A tyrosine on a β-strand lay at the heart of this site, with a binder strand running along its backbone and two binder helices gathered around its side chain. It belonged to the target, a PqqD family protein from an unclassified Sphingomonas, and the binder was a 79-residue miniprotein.

Target: MTQTIAAETLLSASPDAIMSDVDGEIMLICVTSGRYYGLDAVGSEIWRRLQEPIRFADLAQALKSHFRGDGSIIEREASDFVSKLADRGLVTSA

Starting binder: SKNAGSAKLYESPIEEKKAIVEKLKNGEEVVEEGEPKSEEDREWRRLKQKHLPFFVSMYDQYEAAAAKKSGKGAKKANQ

Here is the predicted structure of the unmutated complex.
Amino acid sequence: MTQTIAAETLLSASPDAIMSDVDGEIMLICVTSGRYYGLDAVGSEIWRRLQEPIRFADLAQALKSHFRGDGSIIEREASDFVSKLADRGLVTSA
Amino acid sequence: SKNAGSAKLYESPIEEKKAIVEKLKNGEEVVEEGEPKSEEDREWRRLKQKHLPFFVSMYDQYEAAAAKKSGKGAKKANQ
Repeated sequence: MTQTIAAETLLSASPDAIMSDVDGEIMLICVTSGRYYGLDAVGSEIWRRLQEPIRFADLAQALKSHFRGDGSIIEREASDFVSKLADRGLVTSA
Repeated sequence: SKNAGSAKLYESPIEEKKAIVEKLKNGEEVVEEGEPKSEEDREWRRLKQKHLPFFVSMYDQYEAAAAKKSGKGAKKANQ
């Protein structure tokens, strides 16, 4: 099965993630997984937008407005990244 | 992909960071040695180094949270 996230899926950062934000670059600790994570600039922008619940469609649109590039690629990369976060318990979905 | 949508996620087990936390609490410098084996490794090292001043606090929060979960998960009546 693909990891495509439906447009209406409501996403938010897990409240269990411990975060450090230094000058816009984010590090996380997930207690459940016992792993320490670093996000690059693009990943940090996505994470900041997940601090409050947001539908995937709205997240994708915000990222398309924020970044330069092909909107279809931006949306696919966002879906892939959010799926990676969800797989690691860092994002919850409805 | 290197486009604007190319988000990268770096990760390591937190357990191997305990020694680093103890060094930091003792006022010791922490620097990863050797040449990075890739640009991804170089960037991960840079991010880790950037966050070192805040890492002790993050680790302490992790330990406190982990202790709570272990305590909750250790109750035998809730298998």

The tyrosine was Y36. Binder residues 8 to 12 paired with the target's backbone from Y36 to D40, while the binder's second helix lay across the strands spanning target I18 to I29. All structures and effects here were computed, and none was confirmed by experiment. Each variant was built on, and compared with, the reference, meaning the best design up to that point.

Carrying A74P, the modelled complex appeared about as stable as the starting one, which remained the reference. Position 74 sat in the binder's third helix, and neither residue made lasting contact with the target. Proline often disrupts helices, but any disruption here seemed not to reach the interface.

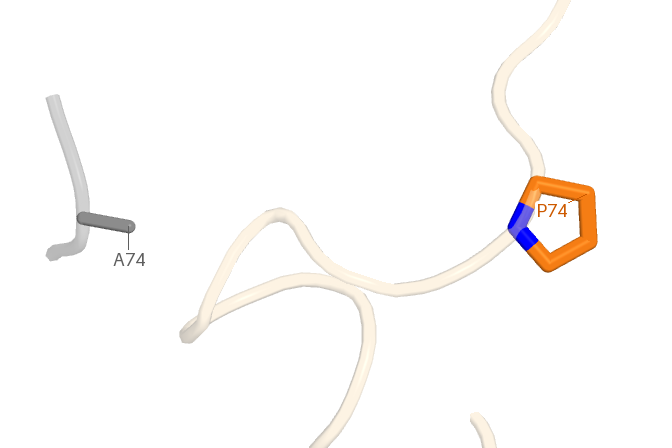
A74P with the old binder overlaid on the new pose, the old side chain gray and the new one orange; target residues, blue in these close-ups, are too distant to appear. Each close-up shows one of several predicted models, with close polar atoms joined by dashes; some don't hold up in repeat predictions, and the text doesn't count them.

Predicted affinity increased with H51F, and this variant became the reference. In the binder's second helix, histidine had hydrogen-bonded to target S20 and the backbone of E25. Phenylalanine gave up both bonds and a contact with D21, but packed against S20, V22, E25, I26 and M27. Elsewhere, binder E16 gained packing and a hydrogen bond with target Y36. A nonpolar ring probably suited the surface around V22 and M27 better than a polar one.

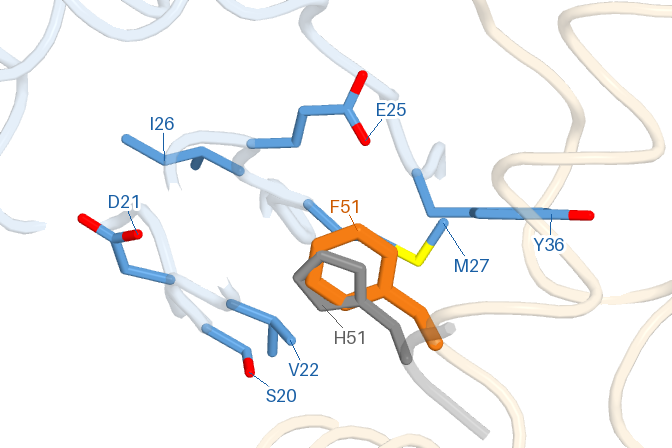
H51F with target S20, D21, V22, E25, I26, M27 and Y36.

The E11Q variant was predicted to bind about as strongly as the reference and was not kept. On the binder's strand, glutamate had formed salt bridges with target R35 and R88. Glutamine lost R88, but hydrogen-bonded to R35 and still lay against Y37. A neutral polar side chain apparently served as well as the charge.

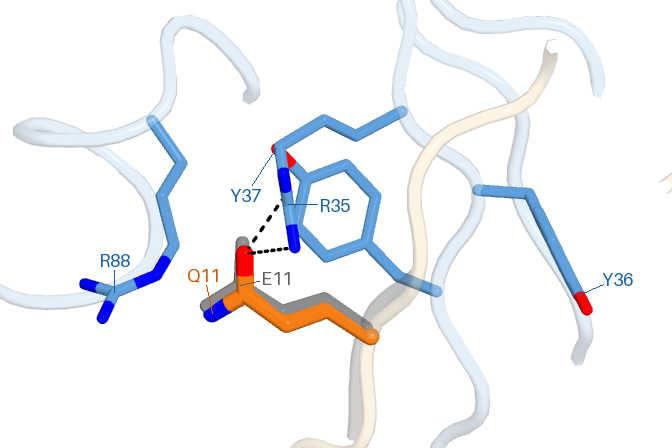
E11Q with target R35, Y36, Y37 and R88.

Y62F appeared neutral for modelled binding, leaving the reference unchanged. Both rings, projecting from the second helix, rested on target I29 and V31. Those side chains offer no hydrogen bonds, which may be why the hydroxyl was dispensable.

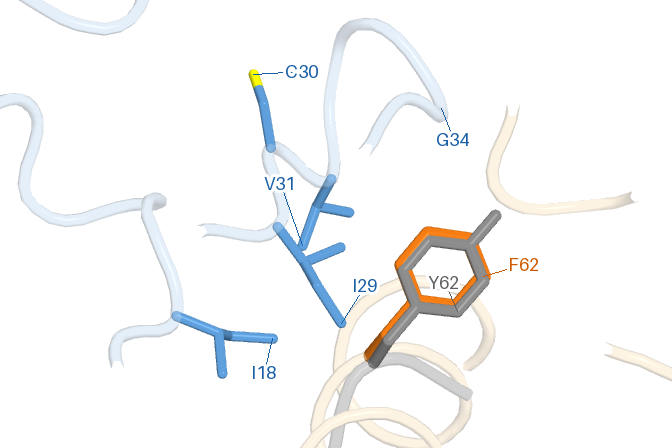
Y62F with target I18, I29, C30, V31 and G34.

G5Y had no clear predicted effect and was set aside. Glycine, in the binder's N-terminal loop, had only grazed target E77, whereas tyrosine reached F67 and I74. The added hydrophobic contact brought no evident gain, perhaps because fixing a flexible loop in place has its own cost.

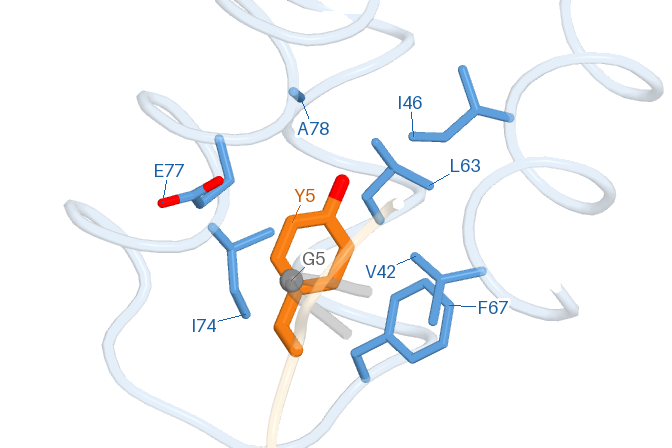
G5Y with the old binder overlaid on the new pose, near target V42, F67, I74 and E77.

With Y10I, the modelled complex appeared far less stable than the reference, and the edit was dropped. Both residues made the same backbone hydrogen bond from the binder's strand to target G38. The losses came elsewhere: binder E11 no longer packed against target R35, and binder E16 let go of Y36. The tyrosine may have held neighboring parts of the binder in position, although its own target contacts did not explain so large a change.

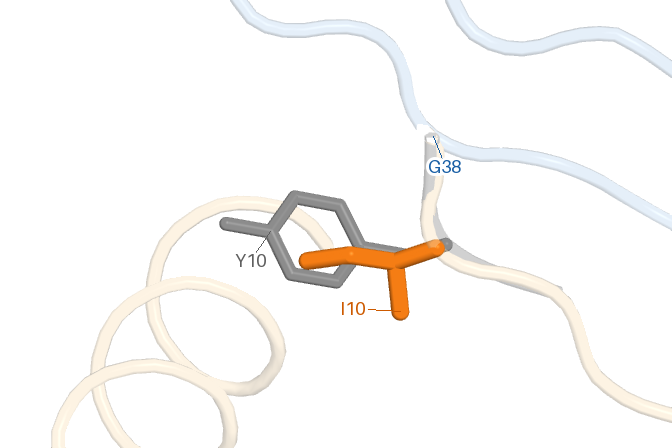
Y10I with target G38.

Computed affinity rose following F55M, which joined H51F in the reference. In the second helix, phenylalanine had touched target M27, I29 and Y36, while methionine touched only M27. Binder K17 gained contact with target I29, but binder P13 lost R35 and binder K48 lost Y36. A flexible side chain may have let its neighbors settle more comfortably, though the contacts alone gave no clear reason for the gain.

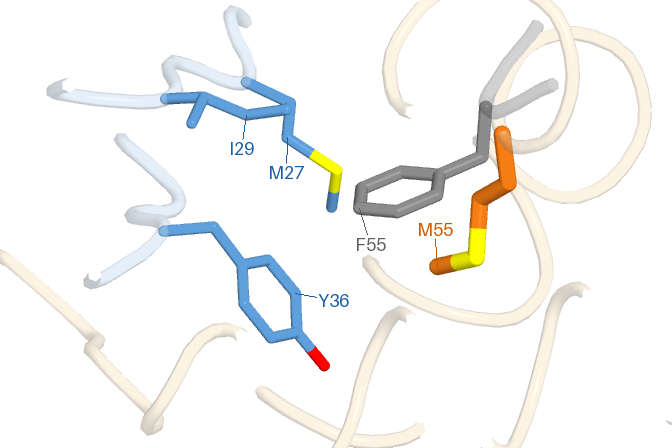
F55M with target M27, I29 and Y36.

The L9I variant was expected to bind much like the reference, so leucine stayed. From the binder's strand, leucine had packed against target Y37, L85 and R88. Isoleucine kept Y37 and R88 and traded L85 for L39 and F81. This largely hydrophobic pocket seemed to accept either shape.

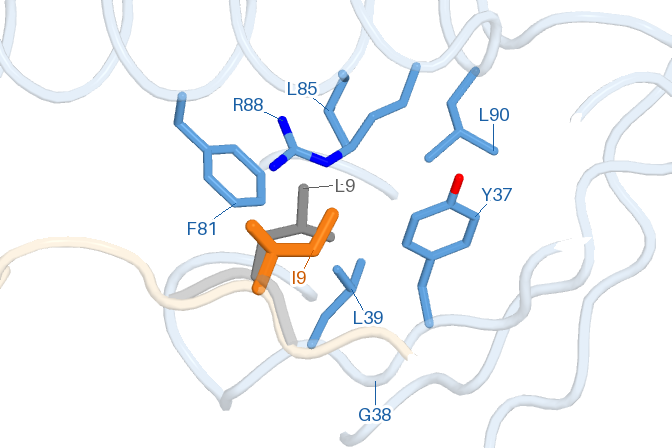
L9I with target Y37, L39, F81, L85 and R88.

R46K appeared to make little difference to predicted binding and was not adopted. Arginine in the second helix had formed a salt bridge with target E25, whereas lysine found no consistent partner. The bridge apparently added little, possibly because binder K50 also paired with E25.

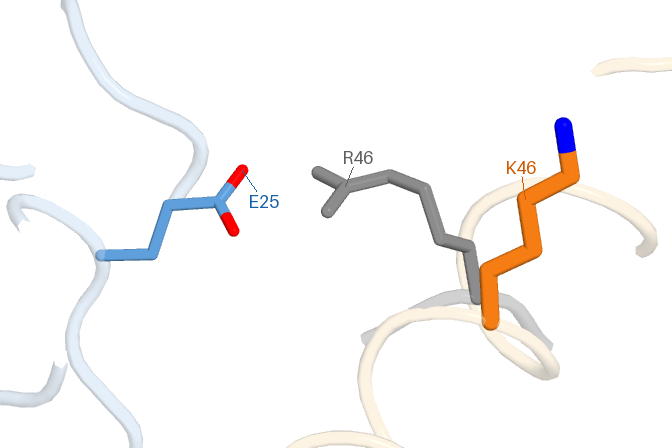
R46K with target E25.

K17R was neutral in the prediction, and the reference stood. Lysine, in the binder's first helix, had lain against target I29 and Y36. Arginine lost I29 but added a hydrogen bond to Y36. Meanwhile binder K48 regained Y36, and binder M55 lost target M27. These exchanges between two long, positive side chains seemed to balance out.

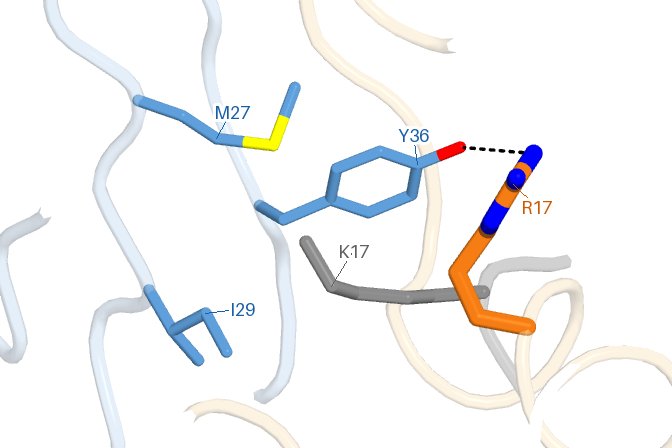
K17R with target M27, I29 and Y36.

Carrying F51W, the computed complex appeared less stable than the reference, so phenylalanine was retained. Tryptophan touched all the same target residues, plus D21. Along the same helix, however, binder L47 lost target G38 and binder M58 lost target L28. The larger ring may have propped the helix away from the surface.

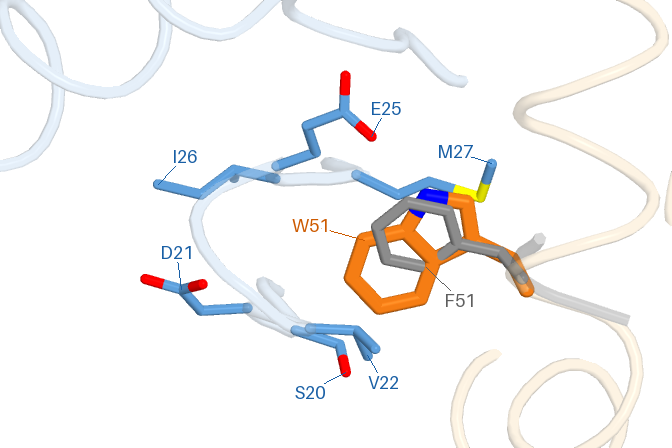
F51W with target S20, D21, V22, E25, I26 and M27.

Predicted affinity increased with K17M, making it part of the new reference alongside H51F/F55M. Methionine packed against target I29 and Y36, just as lysine had. With the partners unchanged, the likely explanation was chemical: methionine offered similar reach without placing a charge beside a hydrophobic patch.

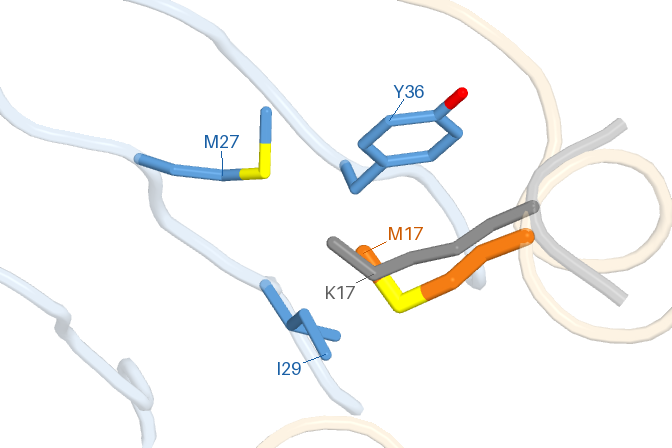
K17M with target M27, I29 and Y36.

The M17E variant was predicted to bind far more weakly than the reference and was discarded. Glutamate kept target Y36 but lost I29. Binder S6 lost its hydrogen bond to target E77, and binder E11 and S12 stopped packing against R35 and Y36, respectively. Binder Y10, P13 and M55 gained contacts with target G38, R35 and Y36. Arginine had also lost I29, without penalty relative to lysine, so that loss was probably not the whole cause. A short, negative side chain seemed poorly suited to this nonpolar spot.

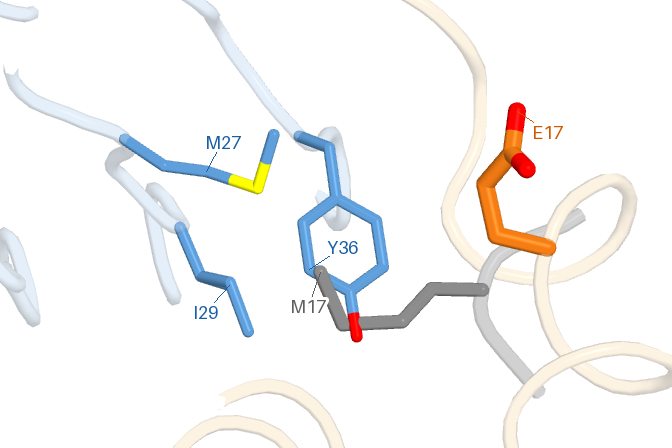
M17E with target M27, I29 and Y36.

K8G appeared neutral for computed binding and was not carried forward. In the loop just before the binder's strand, glycine lost lysine's packing against target D40 but preserved the backbone hydrogen bonds to it. Binder L9 picked up target F81 and K84, while binder S6 lost E77. The backbone seemed to do the useful work here.

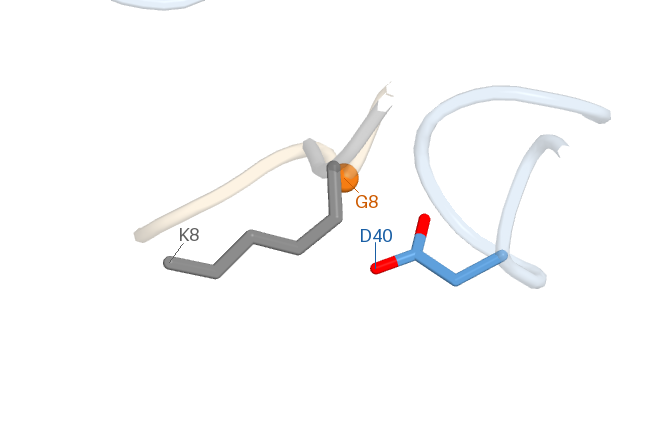
K8G with target D40.

E43G had no appreciable predicted effect, so the reference kept its glutamate. That side chain, in the second helix, had sat near the like charge of target E25. Glycine removed the pairing, and binder K50 gained a hydrogen bond to the backbone of target D23. Either the repulsion was mild, or glycine's poor helix-forming tendency offset the relief.

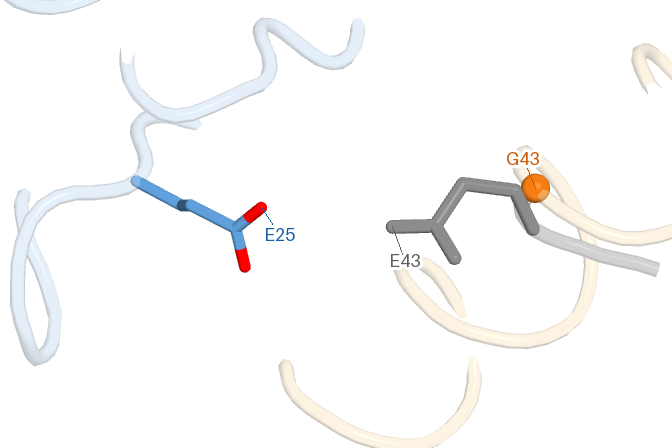
E43G with target E25.

With Q61L, the modelled complex appeared as stable as the reference, and the edit was left out. Glutamine and leucine both leaned on target I18 from the second helix, and binder S6 lost its bond to target E77. A greasier side chain added nothing evident, perhaps because this contact lay at the rim.

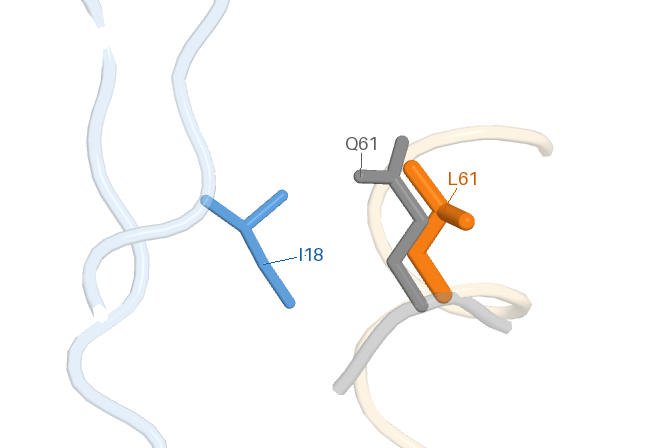
Q61L with target I18.

The best design overall was K17M/H51F/F55M. It had a confidently modelled interface and was predicted to bind far better than the starting binder.

Final binder: SKNAGSAKLYESPIEEMKAIVEKLKNGEEVVEEGEPKSEEDREWRRLKQKFLPFMVSMYDQYEAAAAKKSGKGAKKANQ

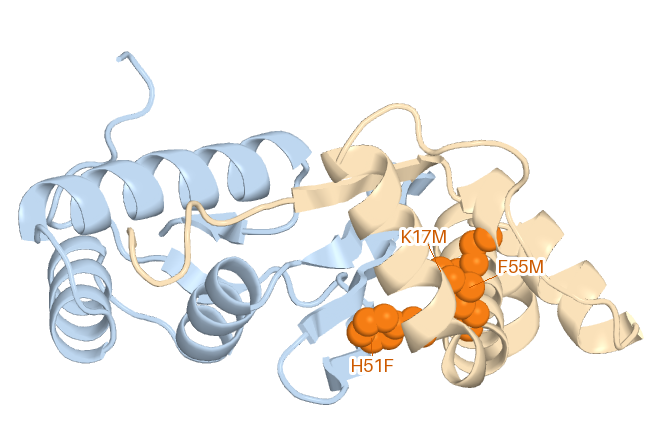
The final complex, with the target pale blue, the binder pale orange and the side chains that differ from the start as orange spheres.

The predictions favored a binder that paired its backbone with target Y36, G38 and D40 and covered the adjoining surface with well-fitted nonpolar side chains. That meant methionine at binder position 17 against target I29 and Y36, phenylalanine at 51 against V22 and M27, and methionine at 55 against M27. Tyrosine was strongly preferred to isoleucine at binder position 10, while 9 accepted leucine or isoleucine and 62 accepted tyrosine or phenylalanine. Binder I14, W44 and M58 also packed extensively, but were never varied.

The salt bridges from binder positions 11 and 46 appeared individually dispensable, and extra hydrophobicity at 5 or 61 earned nothing clear. The predictions argued against a charge at 17, especially glutamate, against a ring as polar as histidine or as large as tryptophan at 51, and against assuming that more contacts make a better fit.